Side-chain substitutions in an antibody Fv modelled against a DUF4936 protein

The target was a DUF4936 domain-containing protein from unclassified Burkholderiales, possibly represented by a single domain.

Target sequence: MFIYFRLTGSRATEALQRLGAMQADLRARHPGLTARLLARTDSQDSTEPTWMEVYEHAHGLSEAFLADLRAAVQALPAGLIGPRHTESFAEFRLPTGHAT

Starting Fv: VH: EVQLVESGPALVKPTQTLTLTCSFSGFSLSDPGISISWIRQPPGKALEWLALIFYYSSKDYITYSSSLKTRLTISKDTSKSQVVLTMTNMDPVDTATYYCARTFFDENQNTNILELWGRGTLVTVSS VL: QPVLTQPPSASGTPGQRVTISCSGSSSNIGRFGVSWYQQVPGTAPKLLIYGNDKRPSGVPDRFSGSKSATSASLAISGLQSEDEADYYCAAFDDSLDSAAVFGGGTKLTVL

Binder residues carry the prefix H: (heavy) or L: (light), target residues carry none, and numbering is sequential along each chain. All structures and effects came from computational prediction, and none was measured.

The starting Fv lay against a target helix and the loop that follows it. Along the helix, H:Pro32 of CDR-H1 met Ala67, while H:Phe54, H:Tyr56 and H:Tyr61 of CDR-H2 covered Ala71, Ala72, Gln74 and Ala75. In CDR-H3, H:Phe104 and H:Phe105 rested against Arg70, Val73 and Gln74, and H:Glu107 formed a salt bridge with Arg70. H:Asn108 and H:Asn110 hydrogen-bonded to the loop backbone, and L:Phe32 and L:Phe92 lay over the Ala78–Gly79 stretch. Each candidate was built on and compared with the best design so far, termed the reference.

1. H:Y56F was predicted to diminish binding. The CDR-H2 tyrosine had packed against Ala71 and Ala72 and hydrogen-bonded to Asp25, whereas the phenylalanine candidate had no reliable pose. Since only the hydroxyl was removed, this site probably needs a polar tip as well as a ring.

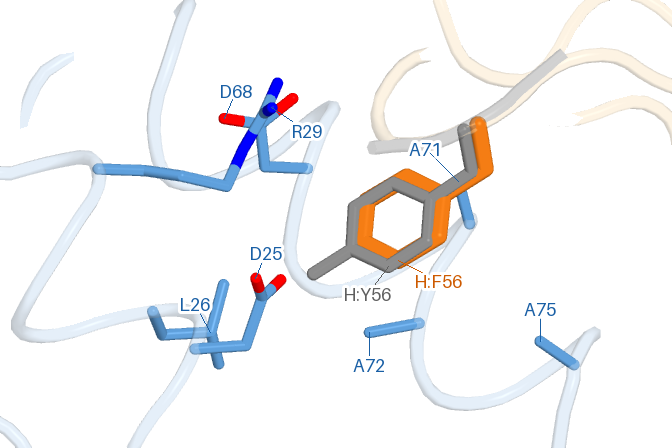
H:Y56F beside Asp25, Ala71 and Ala72, with the old side chain in gray, the new one in orange and target residues in blue. Dashes in these pictures mark polar contacts in a single prediction; the text follows the consensus of the predictions, so the two can differ.

2. L:F92L gave a predicted gain and became the reference. The CDR-L3 phenylalanine had covered Ala78 and Gly79, but leucine only grazed Ala78. Reduced contact does not itself explain a gain, although a smaller side chain may have let the target loop settle more comfortably.

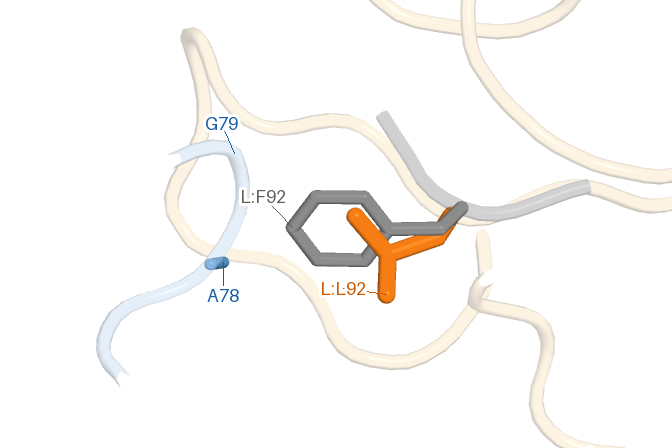
L:F92L next to Ala78 and Gly79.

3. H:F54L/H:N108D/L:R31L produced a large predicted loss. H:Phe54 had lain on Gln74 and Ala75, H:Asn108 had hydrogen-bonded to Arg84 and Thr86, and L:Arg31 of CDR-L1 had bonded to the Gly79 backbone. No dependable complex emerged. Leucine offers neither a flat ring nor a side-chain hydrogen-bond donor, but the substitutions could not be judged separately.

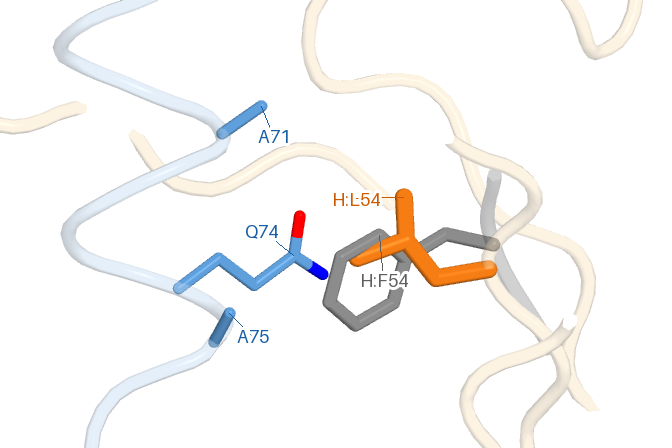
H:F54L, laid onto the reference pose, with Ala71, Gln74 and Ala75.

4. H:L52V/H:F104G/H:F105G was predicted to diminish binding sharply. H:Leu52 had only brushed Gln74, whereas H:Phe104 had packed against Arg70 and H:Phe105 against Val73 and Gln74. Glycine removes this nonpolar surface and makes a loop more flexible, either of which could explain why the model no longer placed the Fv reliably.

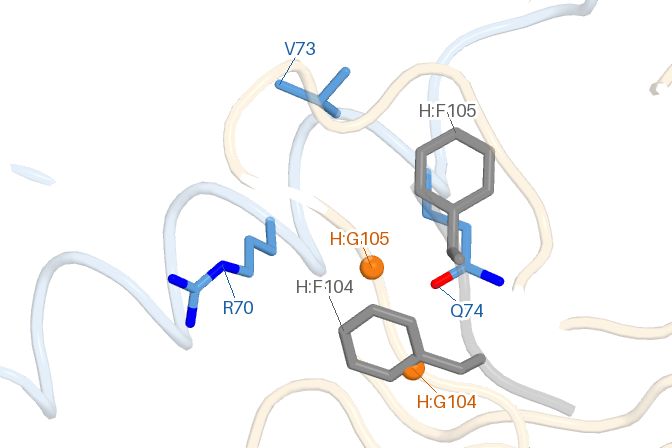
H:F104G and H:F105G opposite Arg70, Val73 and Gln74.

5. H:Y56S/H:F104Y also brought a large predicted loss, with no trustworthy pose. Serine retains a hydroxyl but is probably too short to reach Asp25 or to cover Asp68, Ala71 and Ala72 as tyrosine had. The hydroxyl added at H:104, beside Arg70, may have contributed too.

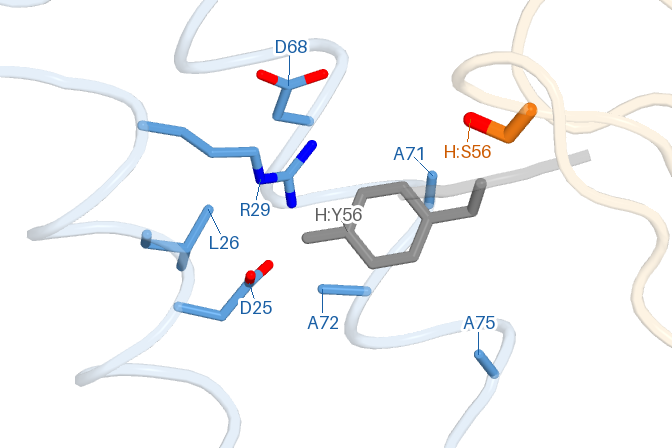
H:Y56S with Asp25, Asp68, Ala71 and Ala72.

6. H:G33N/H:Y61V/L:L92Y left predicted binding essentially unchanged and was not retained. Where glycine had skimmed the helix, H:Asn33 packed against Ala67 and Arg70 and hydrogen-bonded to both. H:Val61 preserved the contact with Ala75, and L:Tyr92 rested on Ala78. However, H:Phe104 lost its packing on Arg70, and the bonds from H:Glu107 to Arg84 and from L:Arg31 to Gly79 disappeared, so gains and losses may have cancelled.

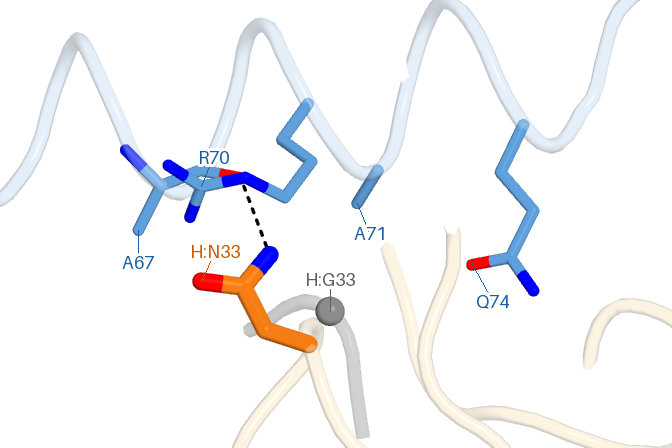
H:G33N among Ala67, Arg70, Ala71 and Gln74.

7. With H:S35Q/L:F32Y, predicted binding fell steeply. H:Ser35 had made marginal contact with Gln74, and L:Phe32 had packed onto Gly79. Both replacements are larger and may have crowded a close-fitting surface, but the candidate yielded no reliable structure in which to check this.

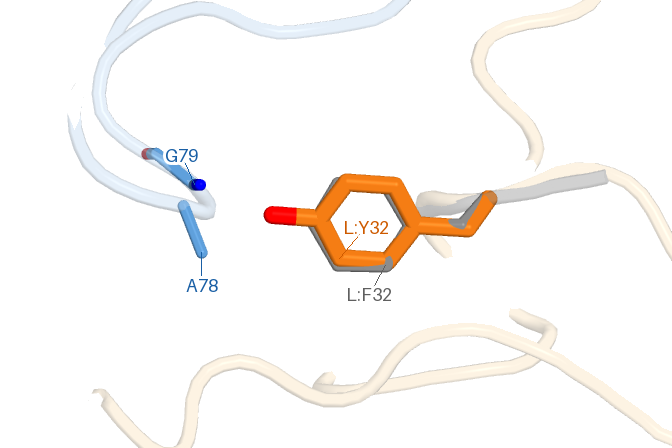
L:F32Y, superimposed on the reference pose, near Ala78 and Gly79.

8. H:F54M/H:F104I/H:N110M led to a large predicted loss and an uncertain pose. The rings against Gln74, Ala75 and Arg70 gave way to aliphatic chains, and methionine could not reproduce the hydrogen bond from H:Asn110 to the Gly82 backbone. Preserving hydrophobic character at the ring positions did not suffice in this combination.

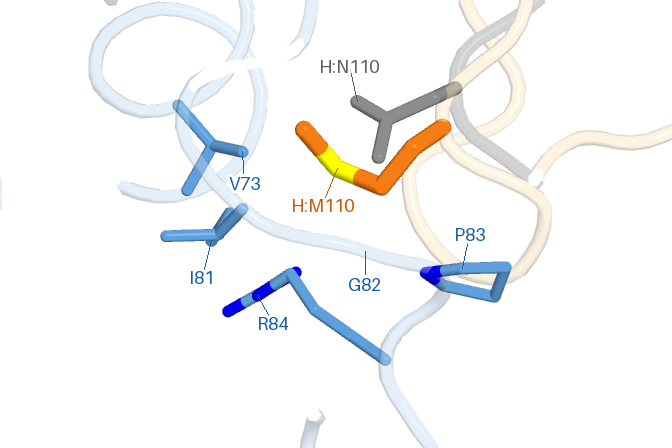
H:N110M beside Ile81, Gly82, Pro83 and Arg84.

9. H:F54M/L:R31W was predicted to diminish binding greatly, and no convincing complex was found. Methionine again replaced the ring on Gln74 and Ala75, while a bulky, neutral indole replaced the flexible arginine that had reached the Gly79 backbone. Either change might have been responsible.

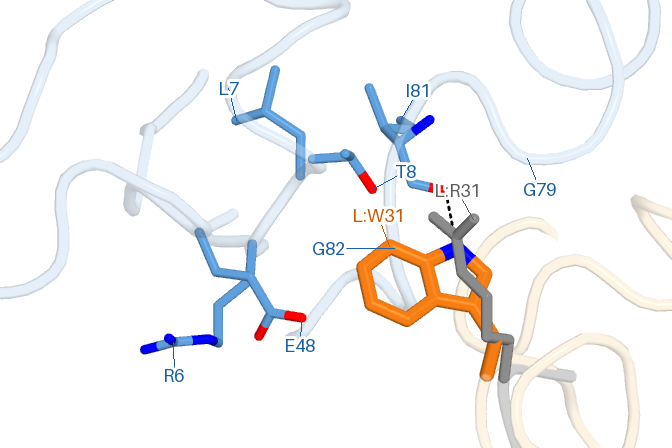
L:R31W near Thr8, Glu48, Gly79 and Gly82.

10. A large predicted loss followed H:P32M/H:N108E/H:N112Y. H:Pro32 had packed on Ala67, H:Asn108 had bonded to Arg84 and Thr86, and H:Asn112 in CDR-H3 had grazed Gln74. Removing proline may have loosened CDR-H1, and there was no credible pose to show glutamate pairing with Arg84, despite their opposite charges.

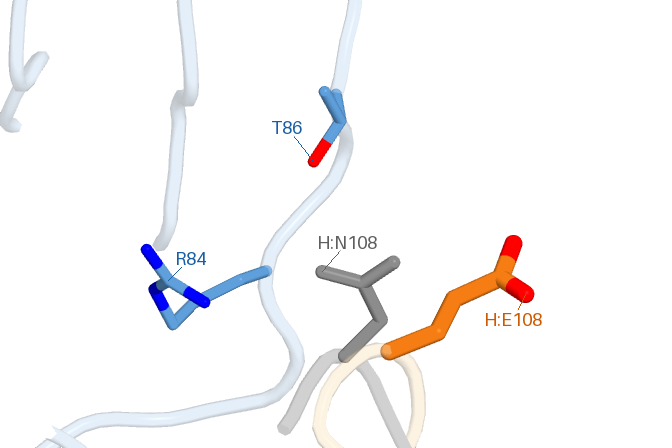
H:N108E with Arg84 and Thr86.

11. H:S57F/L:F32M caused a severe predicted loss, leaving the Fv without a settled position. H:Ser57 had lain at the edge of Asp25 and Arg29, a charged patch presumably ill suited to a phenyl ring. Methionine at L:32 also removed the flat face that had covered Gly79.

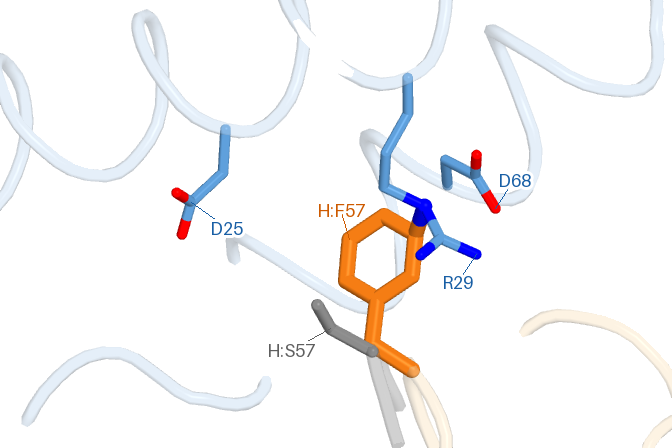
H:S57F facing Asp25, Arg29 and Asp68.

12. H:P32L/H:F105L was predicted to diminish binding heavily. The original residues had packed against the helix, proline at Ala67 and phenylalanine at Val73 and Gln74. Leucine kept both sites nonpolar, yet no reliable pose remained, suggesting that rigidity or shape mattered at one or both.

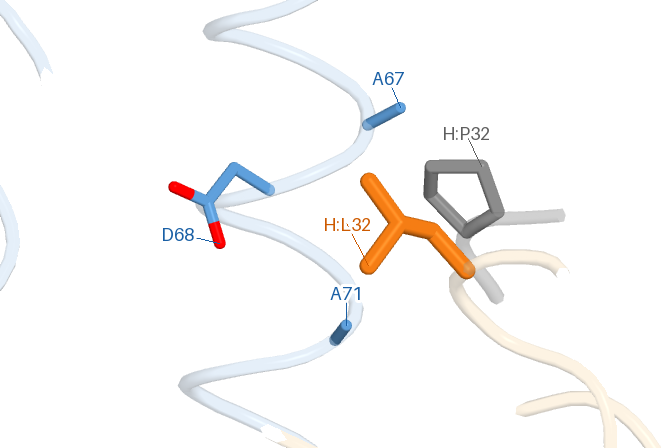
H:P32L alongside Ala67, Asp68 and Ala71.

13. H:N110Q/H:N112Y was predicted to boost binding and became the reference. The longer H:Gln110 exchanged a hydrogen bond to the Gly82 backbone for packing along Ile81, Gly82 and Pro83, and H:Tyr112 turned a glancing contact with Gln74 into firm packing. Elsewhere, H:Tyr56 switched its hydrogen bonding from Asp25 to Arg29 and Asp68, and H:Phe104 left Arg70. Broader coverage by CDR-H3 plausibly explained the gain. H:N112Y had also appeared in candidate 10, so that loss probably involved its companions.

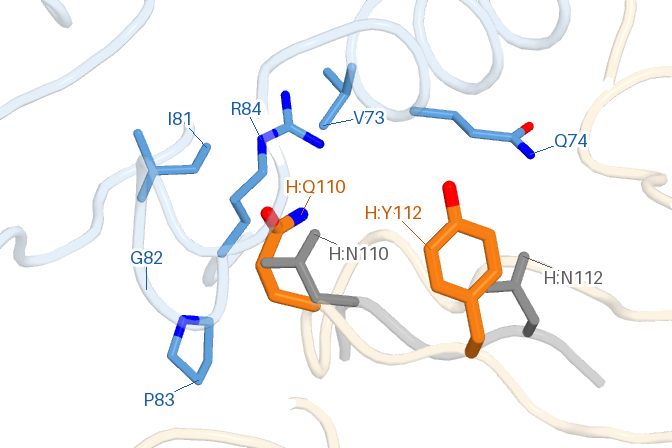
H:N110Q and H:N112Y with Gln74, Ile81, Gly82 and Pro83.

14. H:F54I/L:L96F resulted in a large predicted loss and no dependable pose. L:Leu96 had made no steady contact with the target, whereas H:Phe54 had covered Gln74 and Ala75. A branched isoleucine fitting poorly on the helix is therefore the simpler explanation, though an effect of the new ring on CDR-L3 was not excluded.

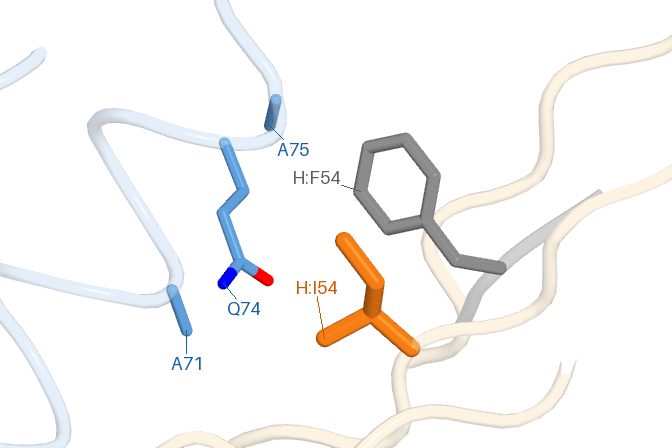
H:F54I opposite Ala71, Gln74 and Ala75.

15. H:N108Q made no appreciable difference to predicted binding, and asparagine was kept. Both residues formed the same backbone-to-backbone hydrogen bond with Arg84. An interaction carried by the main chain can plausibly survive the lengthening of a neutral amide side chain.

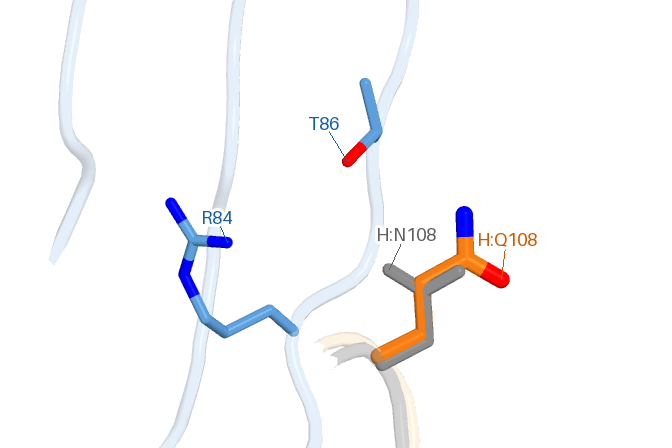
H:N108Q next to Arg84 and Thr86.

16. H:F54M/H:Y56F/L:D94F gave a large predicted loss, with the pose unresolved. It removed both the ring on Gln74 and Ala75 and the hydroxyl that now bonded to Arg29 and Asp68. It also put a bulky group where L:Asp94 had brushed Gly79. The result agreed with candidate 1 but said little about L:94 alone.

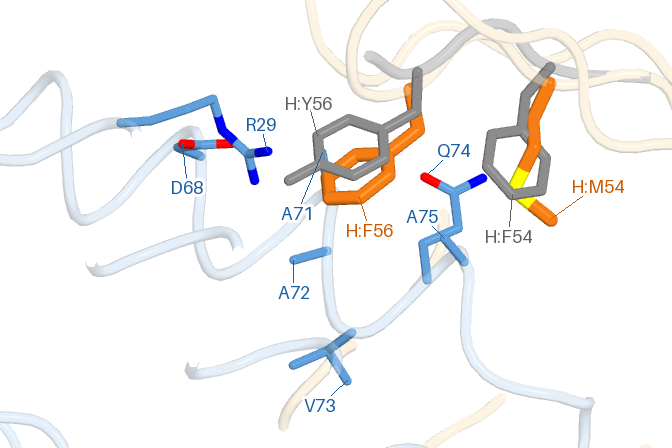
H:Y56F and H:F54M, laid onto the reference pose, with Arg29, Asp68, Gln74 and Ala75.

17. L:L92V/L:D94S/L:A99P was predicted to boost binding greatly and became the reference. L:Ser94 packed on Gly79, which aspartate had only grazed, and made a backbone hydrogen bond with Arg11. L:Pro99 packed on Ala78, where alanine had made no steady contact. L:Val92 touched the loop only lightly, whereas leucine had by then been packing on Ala78. In the heavy chain, H:Tyr56 shifted from Arg29 and Ala72 towards Ala67 and Asp68, and H:Pro32 left Ala67. A more compact, stiffer CDR-L3 may have fitted the loop more closely, although no substitution could be credited individually.

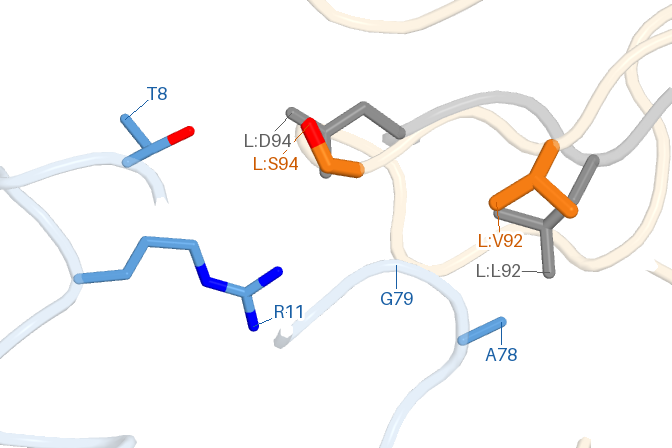
L:D94S and L:L92V near Arg11, Ala78 and Gly79.

18. H:N108I/H:Q110W incurred a large predicted loss, and no reliable complex was obtained. H:Asn108 had paired with the Arg84 backbone, and H:Gln110 had lain along Ile81 and Gly82. Branching at H:108 may have disturbed that pairing, or tryptophan may have been too large for the space beside the loop.

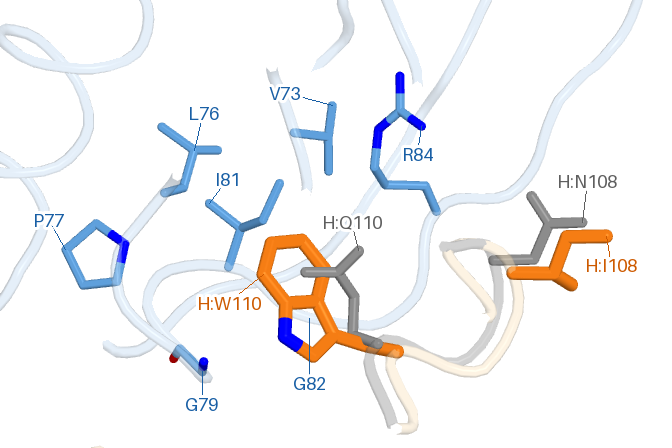
H:Q110W and H:N108I with Val73, Ile81, Gly82 and Arg84.

Candidate 17 was the best design overall, with a confidently modelled interface and a large predicted gain over the start. Relative to the starting Fv, it carried H:N110Q/H:N112Y/L:F92V/L:D94S/L:A99P.

Final Fv: VH: EVQLVESGPALVKPTQTLTLTCSFSGFSLSDPGISISWIRQPPGKALEWLALIFYYSSKDYITYSSSLKTRLTISKDTSKSQVVLTMTNMDPVDTATYYCARTFFDENQQTYILELWGRGTLVTVSS VL: QPVLTQPPSASGTPGQRVTISCSGSSSNIGRFGVSWYQQVPGTAPKLLIYGNDKRPSGVPDRFSGSKSATSASLAISGLQSEDEADYYCAAVDSSLDSPAVFGGGTKLTVL

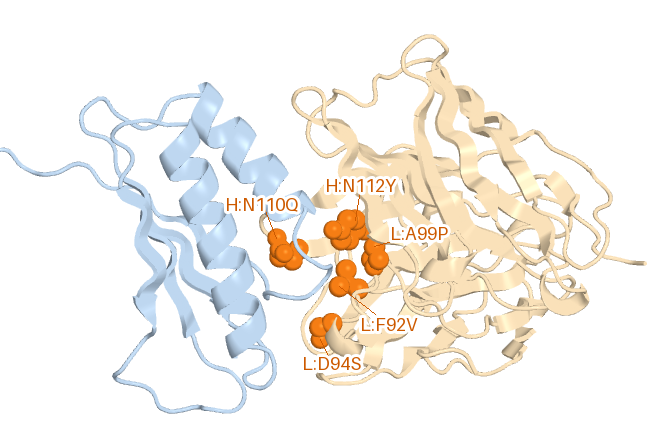
The final complex, with the target in pale blue, the binder in pale orange and side chains that differ from the start as orange spheres.

On the target helix, the predictions favored aromatic side chains. H:Tyr56 combined packing on Ala67, Asp68 and Ala71 with hydrogen bonding to Asp68, and removing its hydroxyl alone gave a predicted loss. H:Phe54 and H:Phe105 covered Val73 to Ala75, and every candidate replacing either fared much worse, though always with other substitutions present. The same held for H:Pro32, which ended against Arg70, and for L:Phe32, on Gly79 and Gly82.

Along the following loop, the predictions favored compact CDR-L3 residues near Ala78 and Gly79, namely L:Val92, L:Ser94 and L:Pro99. These accompanied a glutamine at H:110 along Ile81 and Gly82, a tyrosine at H:112 that ended against Ala78, and a neutral amide at H:108, whose backbone paired with Arg84. Complementary charges bordered the modelled site, with H:Glu107 meeting Arg70 and Arg84, L:Arg31 meeting Glu48, and L:Asp97 meeting Arg11, albeit close to the like-charged Glu14.

The predictions disfavored trading the rings at H:54, H:56 and H:105 for smaller or aliphatic side chains. They also argued, from combined substitutions only, against acidic or β-branched residues at H:108 and bulky hydrophobic residues at H:57, H:110, L:31 and L:94.